Q: What is the target, and where is the site?

A: It is a zinc-binding protein from Marinifilaceae, or possibly one domain of it. The site is mostly helical, with an adjoining loop.

Q: The target sequence is: MENKSCTCGSDANKIVMACSGAADVGLISDKVARALKLSGERNMSCLALVGAGIEKSIEGFRTKDLLVIDGCPMACGKKMMEERKIENYKHLVITEQGFKKGESPATDENVKKIFDIAVANY

The starting 66-residue minibinder is: MYEAEFIMALISPDSPPSVLRGVYRTFSRMYEQTLAEYRDYPSEEAREELRELREALRRIARYLAA

Structure prediction before any mutation:
Amino acid sequence: MENKSCTCGSDANKIVMACSGAADVGLISDKVARALKLSGERNMSCLALVGAGIEKSIEGFRTKDLLVIDGCPMACGKKMMEERKIENYKHLVITEQGFKKGESPATDENVKKIFDIAVANY
Amino acid sequence: MYEAEFIMALISPDSPPSVLRGVYRTFSRMYEQTLAEYRDYPSEEAREELRELREALRRIARYLAA
């Protein structure tokens, strides 16, 4: 039996990754992930580790409480999870929250709307 | 400091206390780290960061007291 009696890992188990594509909703996605990190709600990790197939990181992610934020229906973050067979994650798509790609500047007000949703609904 | 301006625009006295406390902890850690670096290697940049972090911490404390 492995000695992992330290319980400080519960916060370390909550991770957010954002797909910050070129569009305005991608910038909102990135800013929300950074806000979650700064508020201590989640640790922020790089989605590119999954996309690039960095196996050590991918194995570490499989046991975590993951939130993947995508800006739009192309859902690049979700596709990366599926490509690497990471199955247990939460998915937040900004265009499903009343925002439209190309019409949703990453203002403080818009970022706050998504941040509040992420905090309340996980 | 960009991080302080960024997050202070997203929180308010009505924010969940867990969010307010989390931001407070994050900036407290950043303050302690920056202070340690400043003591070893004083710089204008670190002094400005310390001032900005102190102000942000005071504001969050007021939100929590409200």

How is each design judged?

A: Against the current lead, meaning the best design so far. All structures and binding outcomes here are computed, and none has been measured.

Q: Binder Tyr2, in helix 1, grazes target Lys31. Does Y2D favour binding or disfavour it?

A: Neither, the prediction suggests. Asp2 finds no steady partner, so this contact seems dispensable. The starting design remains the lead.

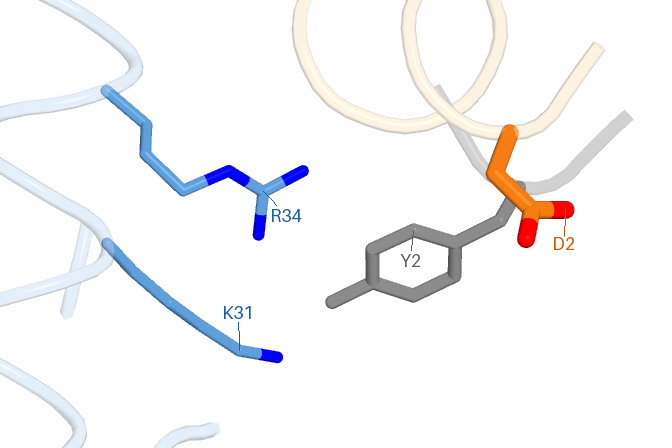
Y2D near target Lys31 and Arg34, with the old side chain gray, the new one orange and target residues blue. The close-ups each come from a single predicted structure, whose polar contacts are dashed; a bond that most other predictions lack is treated as absent in the text.

Q: Binder Ser18, in helix 2, brushes target Ser39 and Glu41. Does S18R make it bind better?

A: Yes, predicted binding goes up. Arg18 forms a salt bridge with target Glu41 and a hydrogen bond to the backbone of target Val119. Its length and positive charge probably let it reach partners that serine cannot. This becomes the current lead.

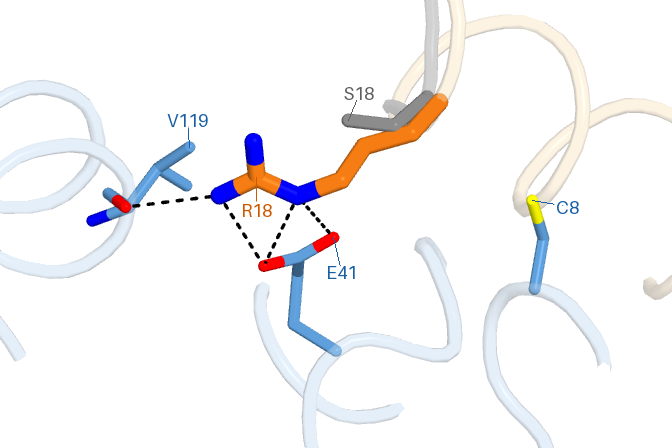
S18R with target Cys8, Glu41 and Val119.

Q: Binder Phe6 rests against target Lys31, Arg34, Ala35 and Leu38, while Arg18 pairs with target Glu41. Could F6R with R18D give a tighter hold?

A: No, a far looser hold is predicted, with no reliable placement. Each substitution puts a charge near like charges on the target, so either could be responsible.

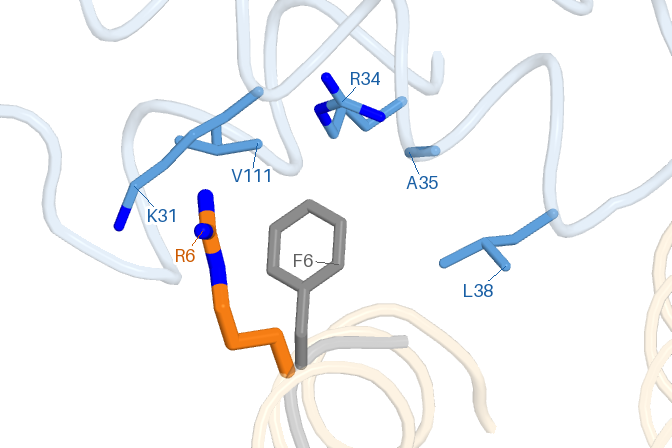
F6R, overlaid on the earlier pose, with target Lys31, Arg34, Ala35 and Leu38.

Q: Does F6E alone, replacing that same ring, favour binding or disfavour it?

A: It disfavours it in the model. Glu6 forms salt bridges with target Lys31 and Arg34, but these apparently cannot replace the ring's nonpolar contact with Ala35 and Leu38.

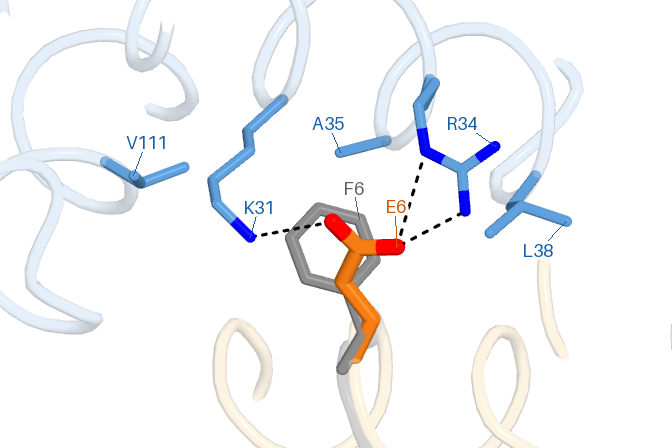
F6E with target Lys31, Arg34, Ala35 and Leu38.

Q: Binder Gln33, in helix 2, has no lasting target contact. Does Q33A improve binding?

A: No, predicted binding stays about the same. Ala33 also sits clear of the target, and the lead is unchanged.

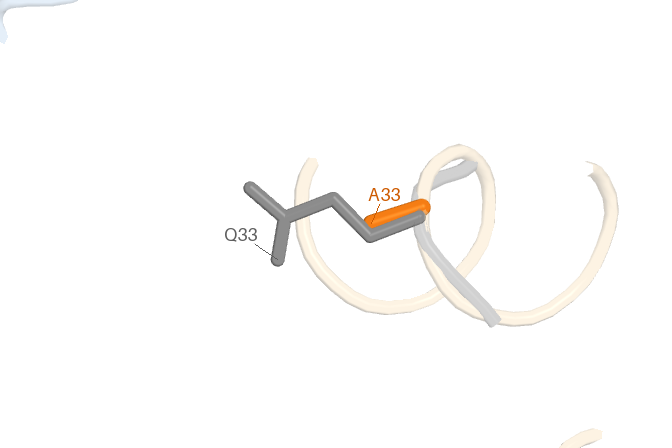
Q33A, with no target residue close enough to draw.

Q: Binder Ile7 lies against target Ala35 and Leu38. Binder Thr26 touches that leucine and hydrogen-bonds to its backbone. Could I7L with T26I tighten the hold?

A: No, the modelled hold is much looser. Leu7 loses Ala35, and Ile26, lacking a hydroxyl, only skims Leu38. Binder Leu10 also shifts from target Asp108 and Val111 toward Ala35 and Phe115. The interface seems to slip, though neither substitution can be singled out.

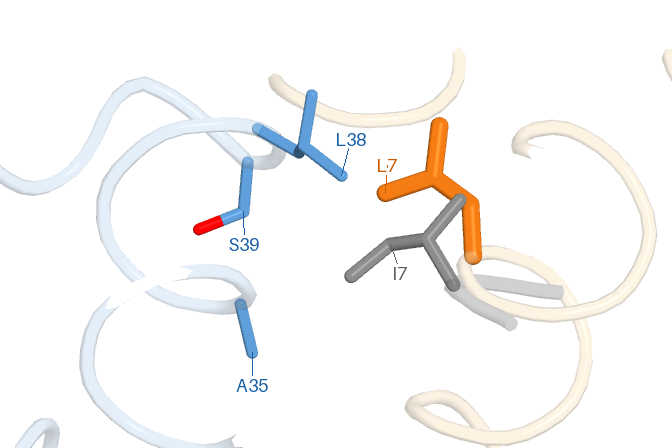
I7L with target Ala35, Leu38 and Ser39.

Q: Binder Leu10 nestles among target Asp108, Val111 and Lys112, with a backbone hydrogen bond to the lysine. Does L10W favour binding or disfavour it?

A: It strongly disfavours predicted binding, leaving the binder's position uncertain. Tryptophan is probably too large for this space.

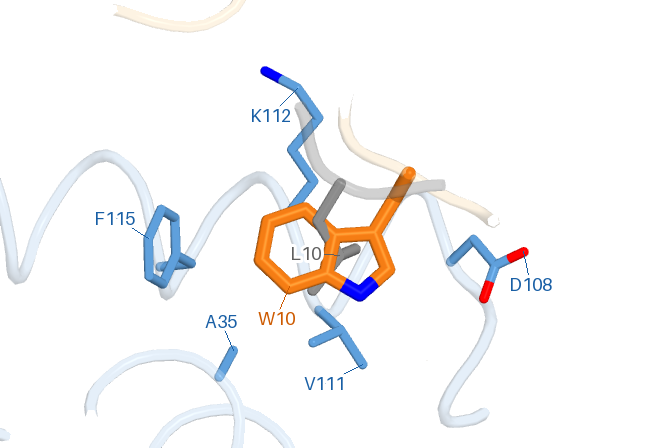
L10W with target Asp108, Val111, Lys112 and Phe115.

Q: Back at Ile7, beside target Ala35 and Leu38, does I7W make for better binding?

A: No, it is expected to bind far worse, and no dependable complex emerges. The broad, rigid ring may not fit against the target helix.

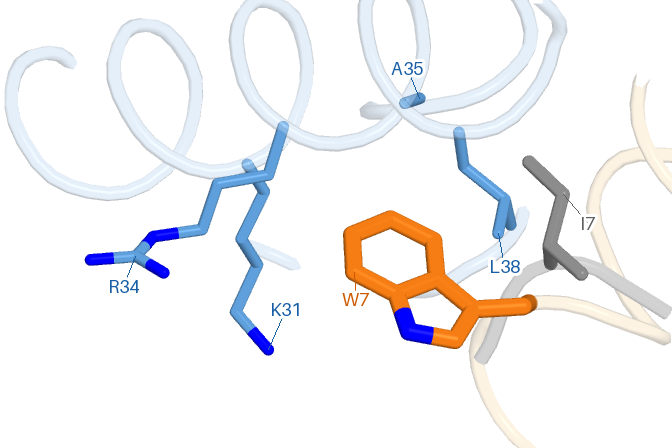
I7W with target Lys31, Arg34, Ala35 and Leu38.

Q: Could L10R with R18H strengthen the grip? They replace the leucine by target Val111 and the arginine paired with target Glu41.

A: No, the predicted grip is far weaker, without a settled arrangement. Arg10 would bring charge into a partly nonpolar spot, and the shorter, mostly neutral His18 would probably lose the salt bridge. Their effects cannot be separated.

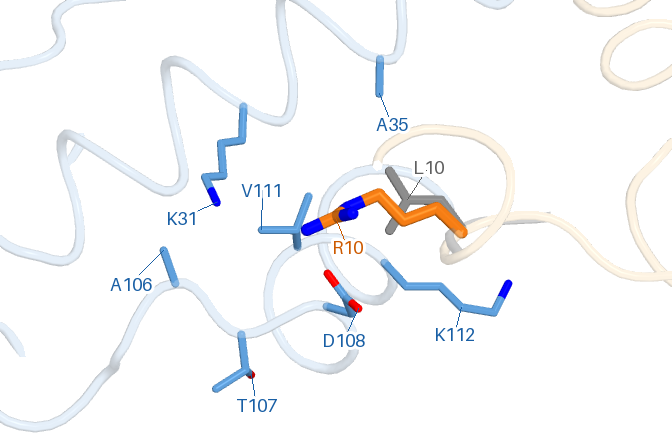
L10R, overlaid on the earlier pose, with target Asp108, Val111 and Lys112.

Q: Binder Pro16, in the loop before helix 2, lightly meets target Val119. Does P16L favour binding or disfavour it?

A: It heavily disfavours it in the prediction, which cannot place the binder with confidence. So faint a contact does not explain this. Proline's rigidity may shape the loop.

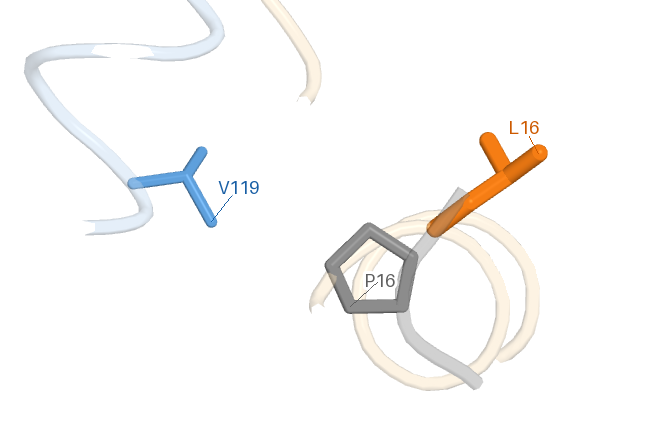
P16L, overlaid on the earlier pose, with target Val119.

Q: Arg18 links target Glu41 and the Val119 backbone. Does R18F improve binding?

A: No, computed binding falls sharply, and no trustworthy pose remains. Phenylalanine can make neither polar bond. Serine lacked them too, however, so the bulky ring may also suit this polar spot poorly.

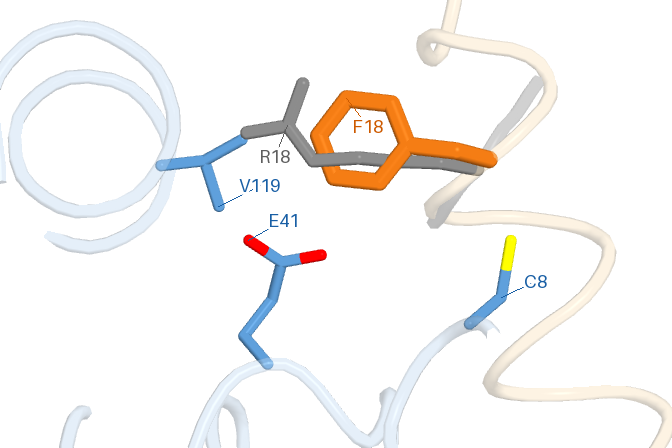
R18F, overlaid on the earlier pose, with target Cys8, Glu41 and Val119.

Q: Thr26 hydrogen-bonds to the backbone of target Leu38. Could T26M give a tighter hold?

A: No, a looser one is predicted. Met26 still touches Leu38, but the hydrogen bond is gone, which suggests that threonine's hydroxyl matters.

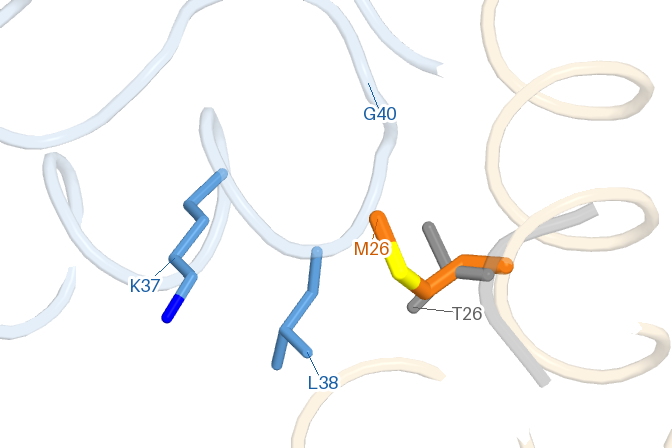
T26M with target Lys37, Leu38 and Gly40.

Q: Ile7 contacts target Ala35 and Leu38, while binder Glu48, in helix 3, is away from the interface. Does I7M with E48R favour binding or disfavour it?

A: The pair favours it, by prediction. Met7 keeps both contacts and adds target Phe115, plausibly because it is slender and flexible. Arg48 makes no steady contact, but its change of charge could still contribute, so the credit stays with the pair. Both carry forward in the new lead.

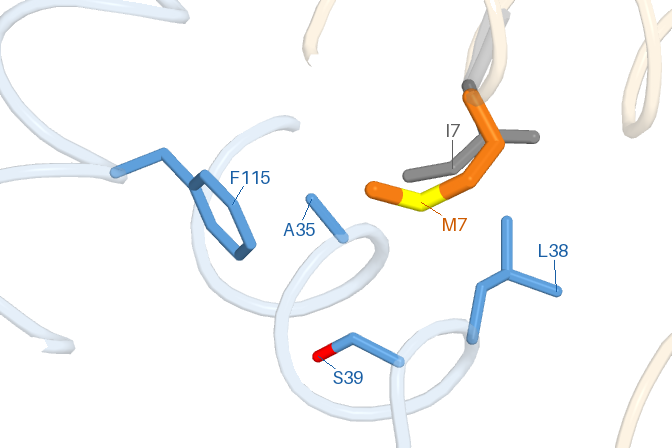
I7M with target Ala35, Leu38, Ser39 and Phe115.

Q: Binder Glu3 leans on target Leu38, and Leu10 on target Asp108, Val111 and Lys112. Do E3D and L10I together improve binding?

A: No, modelled binding is worse. Asp3 adds a salt bridge with target Arg34, and Ile10 adds target Phe115 to the leucine's partners. These contacts do not explain the decline.

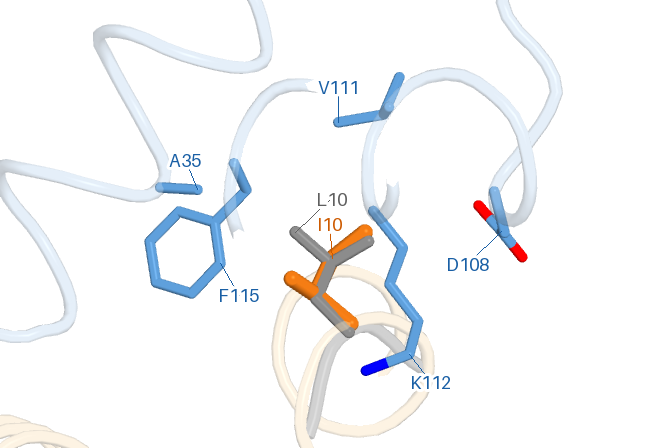
L10I with target Asp108, Val111, Lys112 and Phe115.

Q: Binder Val19, in helix 2, sits against target Phe115 and Val119. Could V19H tighten the hold?

A: No, the expected hold is far looser. His19 trades Phe115 for target Glu41, while binder Met7 loses Phe115 and Arg18 loses its hydrogen bond to Val119. A larger, polar ring seems to disrupt this hydrophobic patch.

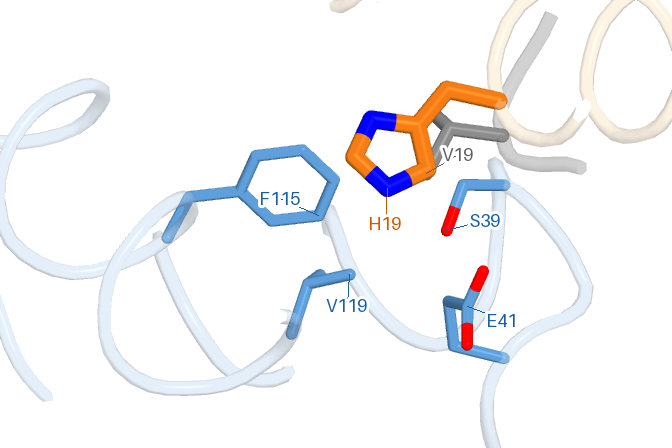
V19H with target Ser39, Glu41, Phe115 and Val119.

Q: Does L10I on its own, at the spot by target Val111 and Lys112, favour binding or disfavour it?

A: Neither, it seems from the model. Ile10 keeps the leucine's contacts and gains target Phe115, while binder Met7 loses it. A similarly sized hydrophobic residue appears acceptable, which casts suspicion on E3D in the earlier pair. The lead keeps Leu10.

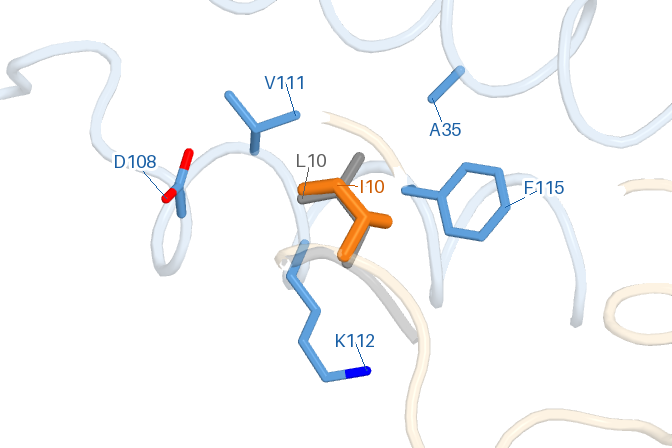
L10I with target Ala35, Val111, Lys112 and Phe115.

Q: Glu3 touches target Leu38, and binder Asp40, in helix 2, has no steady partner. Does E3D with D40E make it bind better?

A: No, it is predicted to bind worse. Asp3 only grazes target Arg34 and Leu38, and Glu40 stays out of contact. Both designs containing E3D fare worse, hinting that glutamate's length helps, though E3D never appears alone.

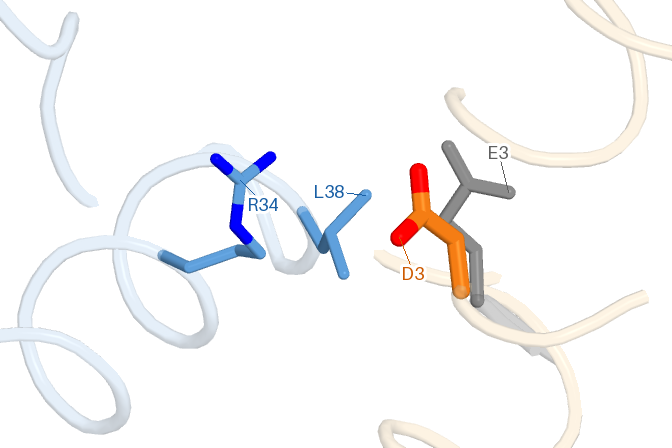
E3D with target Arg34 and Leu38.

Q: Glu3 meets target Leu38, and Phe6 now spans target Lys31, Arg34, Ala35, Leu38 and Val111. Could E3Y with F6I give a firmer hold?

A: No, the computed hold is much weaker. Tyr3 keeps Leu38, but Ile6 has no lasting target contact, and binder Leu10 loses target Asp108. Losing the ring is the likelier cause, although the substitutions come together.

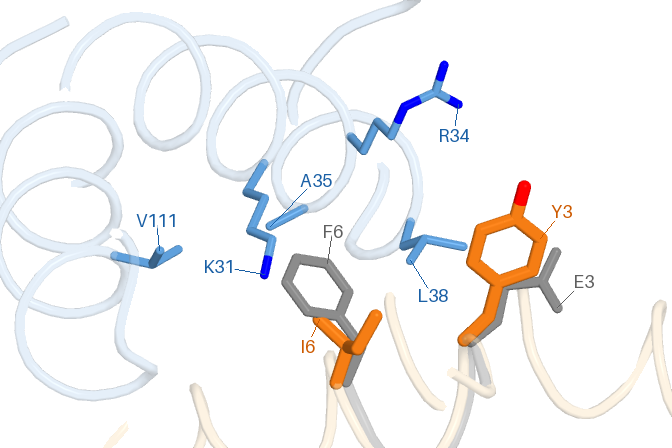
F6I and E3Y with target Lys31, Arg34, Ala35, Leu38 and Val111.

Q: Which design is best overall?

A: The one carrying I7M, S18R and E48R. It is predicted to bind better than the start, with a confidently modelled interface.

Its sequence is: MYEAEFMMALISPDSPPRVLRGVYRTFSRMYEQTLAEYRDYPSEEARRELRELREALRRIARYLAA

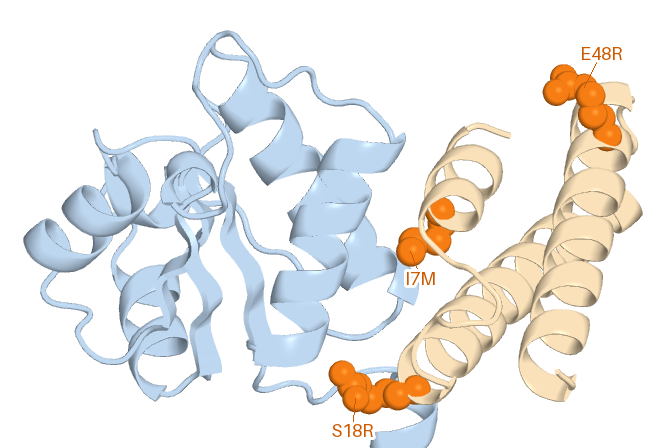
The final complex, with the target pale blue, the binder pale orange and side chains differing from the start as orange spheres.

Q: What does this target want from a binder?

A: The predictions favour a closely fitted hydrophobic core. In helix 1, that means Phe6 across target Ala35, Leu38 and Val111, a slim chain such as Met7 reaching target Phe115, and leucine or isoleucine at position 10 by target Val111 and Lys112. In helix 2, small, nonpolar Val19 suits target Phe115 and Val119.

Around that core, they favour Arg18 for target Glu41 and the Val119 backbone, and Thr26 for the target Leu38 backbone. Pro16 and probably Glu3 are worth keeping, while binder positions 2 and 33 look tolerant.

They argue against tryptophan at binder positions 7 or 10, bulky rings at 18 or 19, and giving up the Phe6 ring, even in exchange for salt bridges.